# Sequence changes in a nanobody directed at a photosynthetic cytochrome c subunit

The target was the photosynthetic reaction center cytochrome c subunit from a Saprospiraceae bacterium.

Target sequence: MKALLTFLSITIALCWLANCKTADKTVLPPAPAATPDPIAADRTRYLDRLRKELAGKEKMQADSVFQNLKKLNKVPVGRLLNIMDRWGETLGVSCEHCHVPNEWASEVKQPKEITRQMMSLVERVNQDIQSIEAIKSERAGVSCYTCHHGEAKPARRPK

Starting nanobody, numbered sequentially along the chain: QVQLQESGGGLVQAGGSLRLSCAASGTILSLPGMGWYRQAPGKERELVAGIFGSGIIKYADSVKGRFTISRDNAKNTVYLQMNSLKPEDTAVYYCAVIEFVPGYAPGEYEYWGQGTQVTVSS

The two are predicted to dock like this:
Amino acid sequence: MKALLTFLSITIALCWLANCKTADKTVLPPAPAATPDPIAADRTRYLDRLRKELAGKEKMQADSVFQNLKKLNKVPVGRLLNIMDRWGETLGVSCEHCHVPNEWASEVKQPKEITRQMMSLVERVNQDIQSIEAIKSERAGVSCYTCHHGEAKPARRPK
Amino acid sequence: QVQLQESGGGLVQAGGSLRLSCAASGTILSLPGMGWYRQAPGKERELVAGIFGSGIIKYADSVKGRFTISRDNAKNTVYLQMNSLKPEDTAVYYCAVIEFVPGYAPGEYEYWGQGTQVTVSS
């Protein structure tokens, strides 16, 4: 029993080391020509329209331009739009995933409230990381991308 | 955009004290991380003291017990009280702000001051 378990452990370790070798010089196919991302294009159309409508107001506080803001109230409008673009990219979604377009104050879509609660979660996780005395880097932390990787439902396992 | 204005550097005798100040202006999301770094000639820039948006404070081992970082959240100003100064503390001191933006990694938005010279004579 003990000798068999020891033999099995050595075999597993050798297989693991062999599996850690970098892929050999196999040429991967070239990346396909950039395909237009229709989700990113749709997000860009909404943002371009909003930026045109709000031209000259980019430094105004968001709550002076938009109604029913429960987060990001004092963020300049220009920064708010950039943050929304980044969130869309991070989750692989367009504006209508969270919003009713042109009814930005609407609360009918659940992902809007889920995102507020995810903001609070990420803040708490980063505070906990900051409290780790052994980690000396001030830049240790997570973003929404750390878990989501461009998808609204993050993968639970490595690809 | 965030702009940083540093003050309080200068020449001081060993054992003396200086207080550095750094005012951040512009729109800041959440309580940002603010801190002081230093770079002596021929050395890499190193953290001296940092205060995170959470209020957690970290010091370099070489300054613990001698330097104190504090911040005024209403003014977005960070201070470094430097006591019992040593010639080894001679460096250019830089203020830095690390902004925590929702959806971004820490340090993806960071801002630096121009630096203030601190010289400690023996």

All structures, and the effect of every change, were inferred from computational predictions rather than measured.

## 1. P102→Q and E108→D

The takeaway for P102→Q with E108→D, both in CDR3, was that predicted binding deteriorated sharply. P102 had rested against the target's W87 and M119, with a backbone hydrogen bond to W87, while E108 had formed a salt bridge with the target's R86. The variant could not be placed reliably. A polar group on a nonpolar patch or a shortened acid could each have been responsible. The starting design remained the running best.

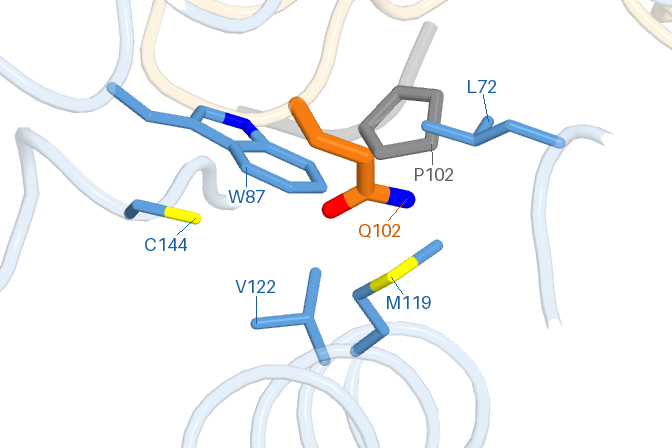
P102→Q near target residues L72, W87 and M119, with the old side chain in gray, the new in orange and the target's residues in blue. Here and below, any dashes link polar atoms that lie close in one sampled model; only those that persist from model to model count as bonds in the text.

## 2. K58→E

What K58→E did to modelled binding was weaken it greatly. This CDR2 lysine had hydrogen-bonded to the target backbone at Q130 and I135, and no dependable pose emerged without it. Backbone carbonyls need a hydrogen-bond donor, a role that glutamate presumably could not fill. The change was discarded.

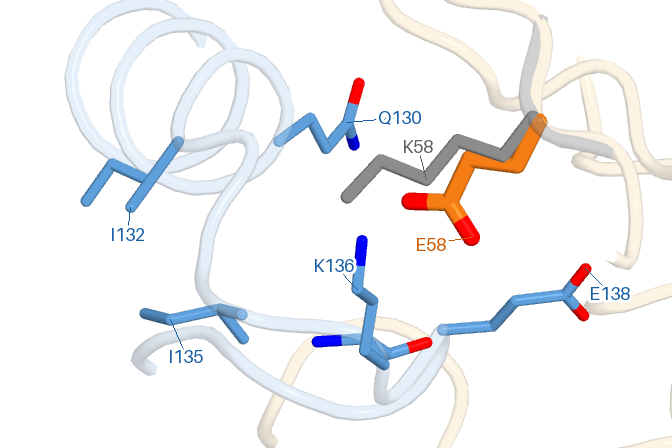
K58→E laid onto the earlier design's pose, near target residues Q130, I132 and I135.

## 3. F52→E and F100→L

Combining F52→E with F100→L probably made a worse binder, according to the prediction. F52, in CDR2, had lain against the target's Q130 and E138, whereas F100, in CDR3, had only grazed Q130. The new pose was uncertain. Replacing a ring with an acid beside the target's E138 was a plausible cause, although the changes were not separated. Neither was kept.

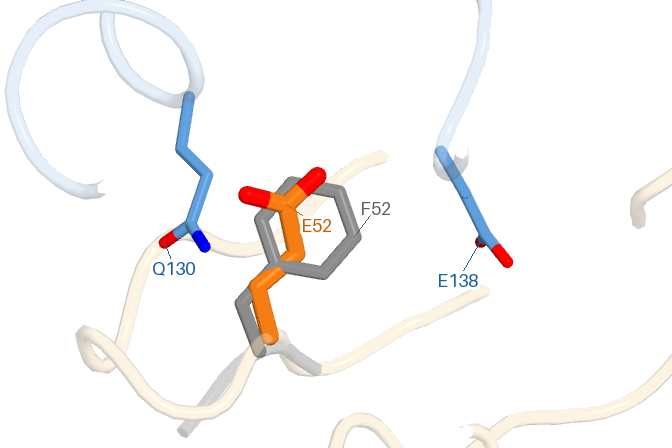
F52→E laid onto the earlier design's pose, with target residues Q130 and E138.

## 4. P102→E

The consequence of P102→E was severely weakened predicted binding. The proline's contacts with the target's W87 and M119 gave way to an unreliable pose, this time through a single change. A charge was probably poorly accommodated against these nonpolar side chains, and the CDR3 loop may also have needed proline's rigidity. Proline was retained.

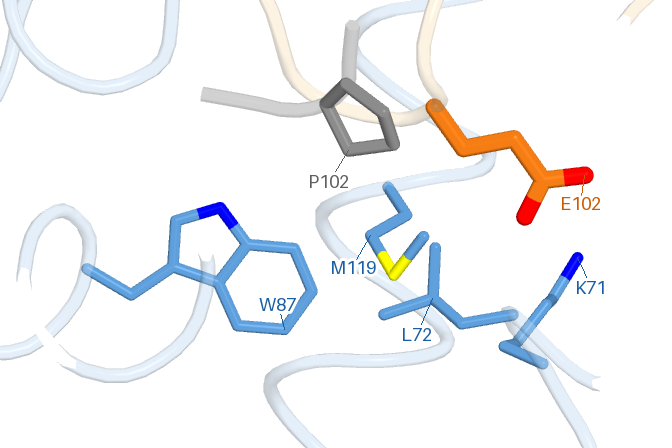
P102→E near target residues L72, W87 and M119.

## 5. F52→Y

With F52→Y, predicted binding held steady. Tyrosine lay against the target's Q130 and E138 just as phenylalanine had, suggesting that the shared ring did the work and the hydroxyl added little. The running best was unchanged.

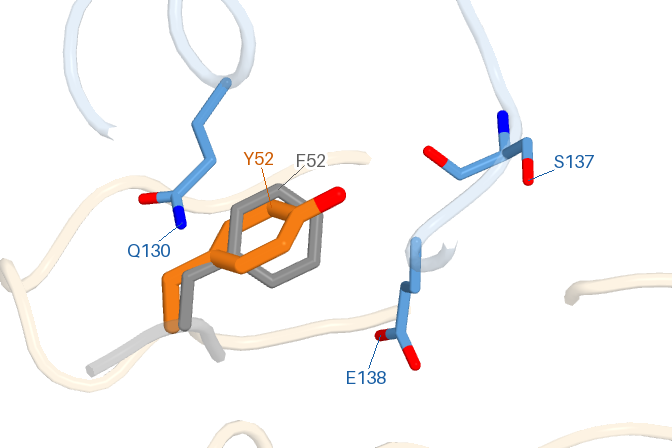
F52→Y with target residues Q130, S137 and E138.

## 6. P102→V

What P102→V did was weaken computed binding. Valine still touched the target's M119 but lost the contacts with W87. The penalty was smaller than for glutamate, consistent with a site that preferred nonpolar side chains and was best fitted by proline. The change was not adopted.

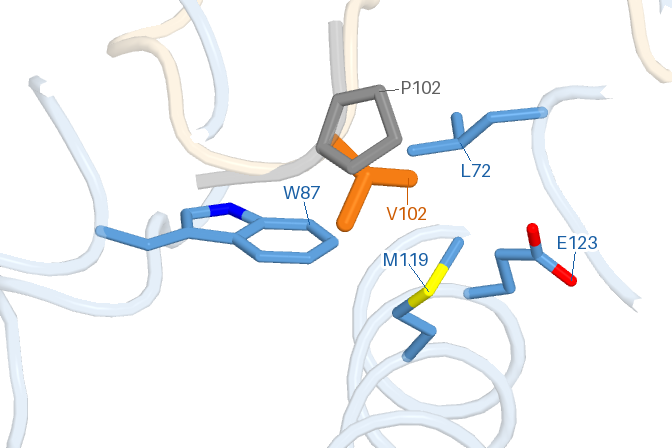
P102→V near target residues L72, W87 and M119.

## 7. P32→Y and F100→K

Together, P32→Y and F100→K gave what was predicted to be a better binder. P32, in CDR1, had made no consistent target contact; tyrosine reached Q130, lying against it and hydrogen-bonding to it and to the A140 backbone. Position 100 exchanged its glancing contact with the target's Q130 for a salt bridge with E123. Elsewhere, the binder's Y37 settled against E138, and its Y104 gained a hydrogen bond to the N82 backbone.

Both changes engaged underused positions, so neither could be credited alone. This design became the running best.

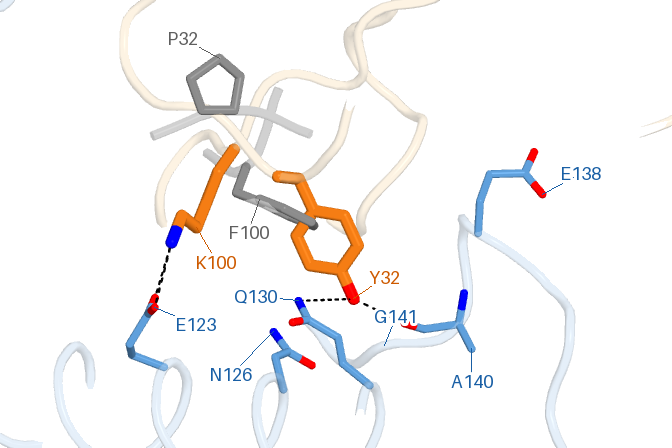
P32→Y and F100→K with target residues E123, N126, Q130 and A140.

## 8. I28→M

The consequence of I28→M was a large loss of predicted binding. This CDR1 isoleucine had no persistent target contact, yet the methionine variant could not be positioned with confidence. The contacts did not explain the result, and the change was discarded.

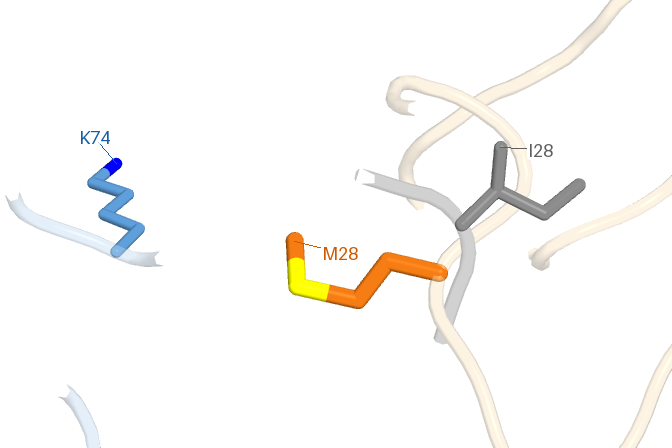
I28→M with target residue K74.

## 9. G103→E

The takeaway for G103→E was that modelled binding deteriorated steeply. This CDR3 glycine had lightly touched the target's R86, W87, S143 and C144, and the variant had no reliable pose. Although a nearby arginine might have welcomed an acid, there was probably too little room, or the loop required glycine's backbone freedom. Glycine stayed.

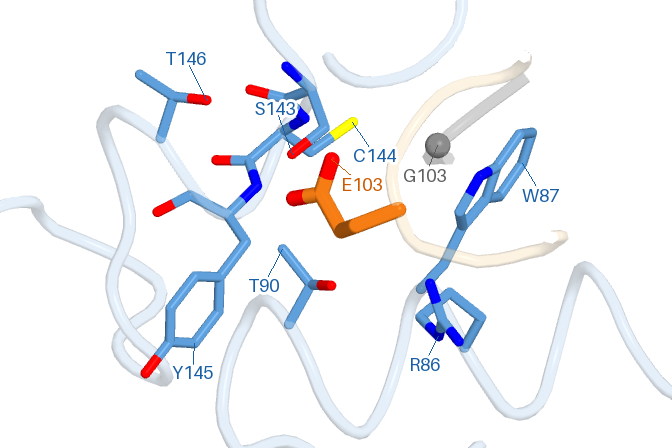
G103→E laid onto the earlier design's pose, near target residues R86, W87, S143 and C144.

## 10. Y32→F

What Y32→F did to predicted binding was strengthen it. Removing the hydroxyl ended the hydrogen bonds to the target's Q130 and A140, leaving a ring that merely brushed N126, Q130 and E138 to A140. The binder's D61 gained a salt bridge with K136 and its P102 met I83, while the hydrogen bonds from P102 to W87 and from Y104 to N82 disappeared.

The tyrosine's hydrogen bonds thus appeared dispensable, perhaps because they did not repay the cost of removing water from the hydroxyl. F32 entered the running best.

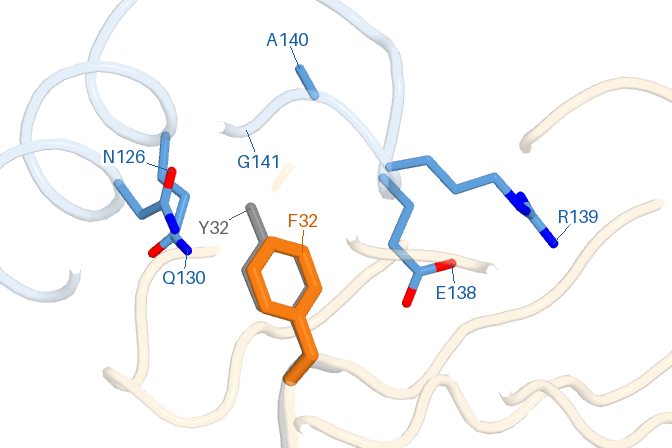
Y32→F with target residues N126, Q130, E138, R139 and A140.

## 11. I98→T and Y104→M

The CDR3 pair I98→T and Y104→M produced a much worse binder in the prediction. I98 had lain against the target's E138 and R139, but threonine made no lasting contact. Methionine kept Y104's contact with the target's R86 but not with I83.

The pose shifted. The binder's L29 moved from R79 to L72, and its P102 and G103 made backbone hydrogen bonds with W87 and C144, while its S54 and K58 lost hydrogen bonds to Q130 and I132, respectively. Reduced nonpolar bulk at either changed position may have unseated the binder. Both changes were rejected.

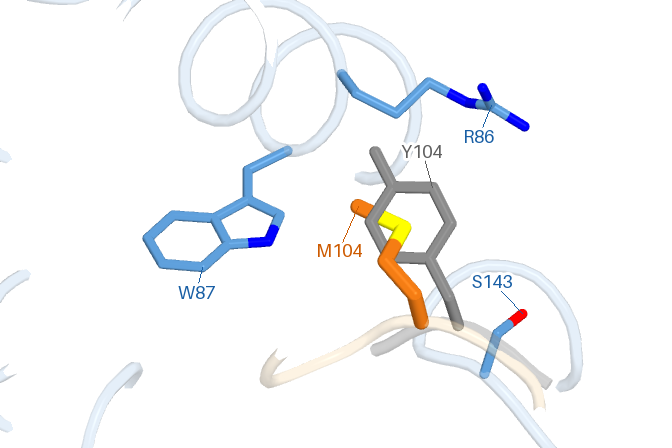
Y104→M with the old binder laid onto the new pose, near target residues R86, W87 and S143.

## 12. G33→A

The consequence of G33→A was strengthened predicted binding. Glycine had made no stable target contact, whereas alanine's methyl group reached E138. The binder's F32 also settled against N126 and its Y104 regained the hydrogen bond to N82, although its Y37 no longer lay against E138. Alanine may have filled a small gap and steadied CDR1. It was carried into the running best.

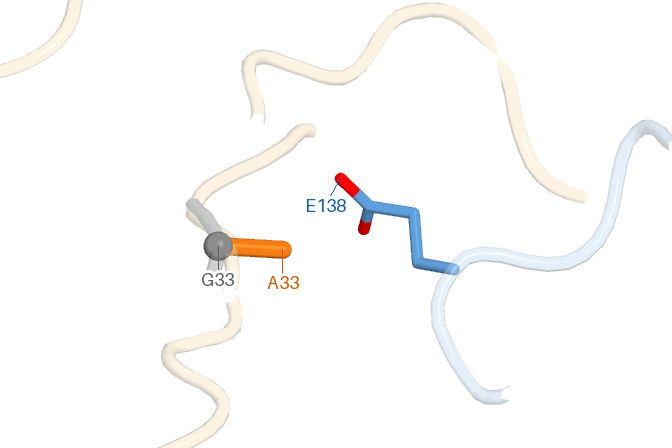
G33→A with target residue E138.

## 13. A33→F

For A33→F, the takeaway was that computed binding stayed about level. Phenylalanine also touched the target's E138, and the binder's Y37 again lay against that residue. However, the binder's F32 lost N126, and its K58 lost hydrogen bonds to Q130 and I132. The extra bulk seemed to trade some contacts for others, and alanine was kept.

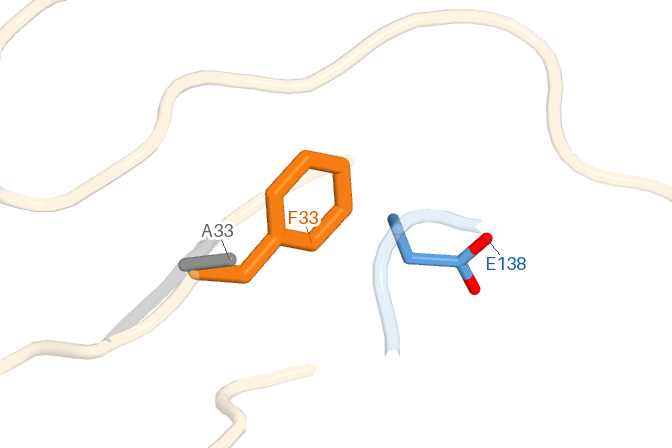
A33→F with target residue E138.

## 14. A105→S

The effect of A105→S was to weaken predicted binding. This CDR3 alanine had only skimmed the target's S143; serine hydrogen-bonded to it, and the binder's Y37 gained packing against E138. These gains did not explain the decline, though partly burying a hydroxyl may have been costly. The running best stood.

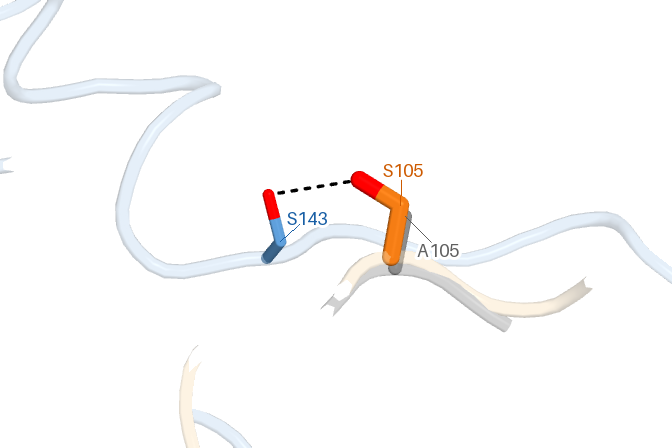
A105→S with target residue S143.

## 15. I51→Y

The change I51→Y was predicted to give a worse binder. This CDR2 isoleucine had marginally touched the target's E138, and tyrosine made no regular target contact. The binder's S54 lost its packing against Q127, while its Y37 gained packing against E138. The larger ring may have disturbed CDR2 indirectly, and it was not kept.

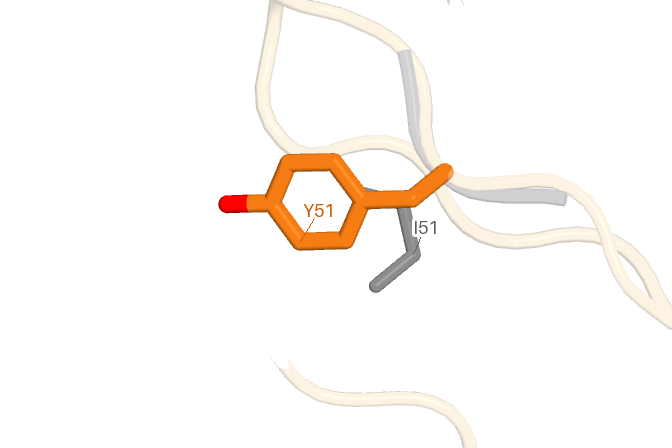
Close-up of I51→Y, with no target residue near enough to be drawn.

## What the target asked of a binder

The best design overall was design 12, carrying P32→F, G33→A and F100→K. It had a confidently modelled interface and was predicted to bind far better than the start.

Final sequence: QVQLQESGGGLVQAGGSLRLSCAASGTILSLFAMGWYRQAPGKERELVAGIFGSGIIKYADSVKGRFTISRDNAKNTVYLQMNSLKPEDTAVYYCAVIEKVPGYAPGEYEYWGQGTQVTVSS

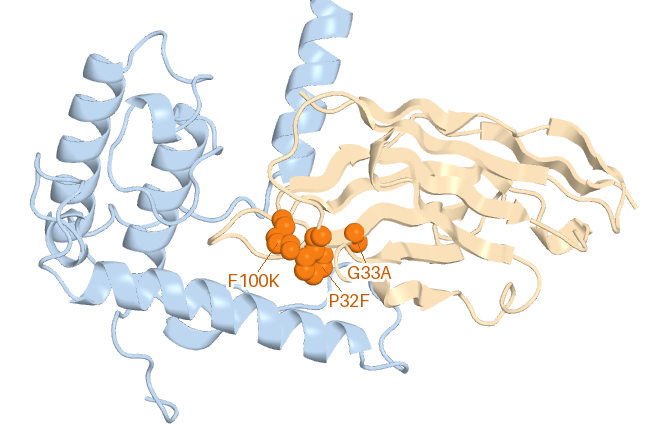
The final complex, with the target in pale blue, the binder in pale orange and the side chains that differ from the start as orange spheres.

The predictions favored a CDR3 with proline at 102 against the target's L72, I83, W87 and M119, glycine at 103, and nonpolar bulk at 98 and 104, though those two were tested only together. Complementary charges accompanied this packing: the binder's E99, K100, E108, E110 and D61 paired with the target's R79, E123, R86, R139 and K136, respectively, although none of these residues was tested alone.

Around the target's N126, Q130 and E138, the predictions favored phenylalanine at binder position 32, alanine or phenylalanine at 33, an aromatic ring at 52, and lysine at 58 to donate hydrogen bonds to the target backbone. They disfavored acids at 58, 102 and 103, hydroxyls added at 32 or 105 even when these formed hydrogen bonds, and the replacements tried at I28 and I51, which mattered despite having little or no target contact.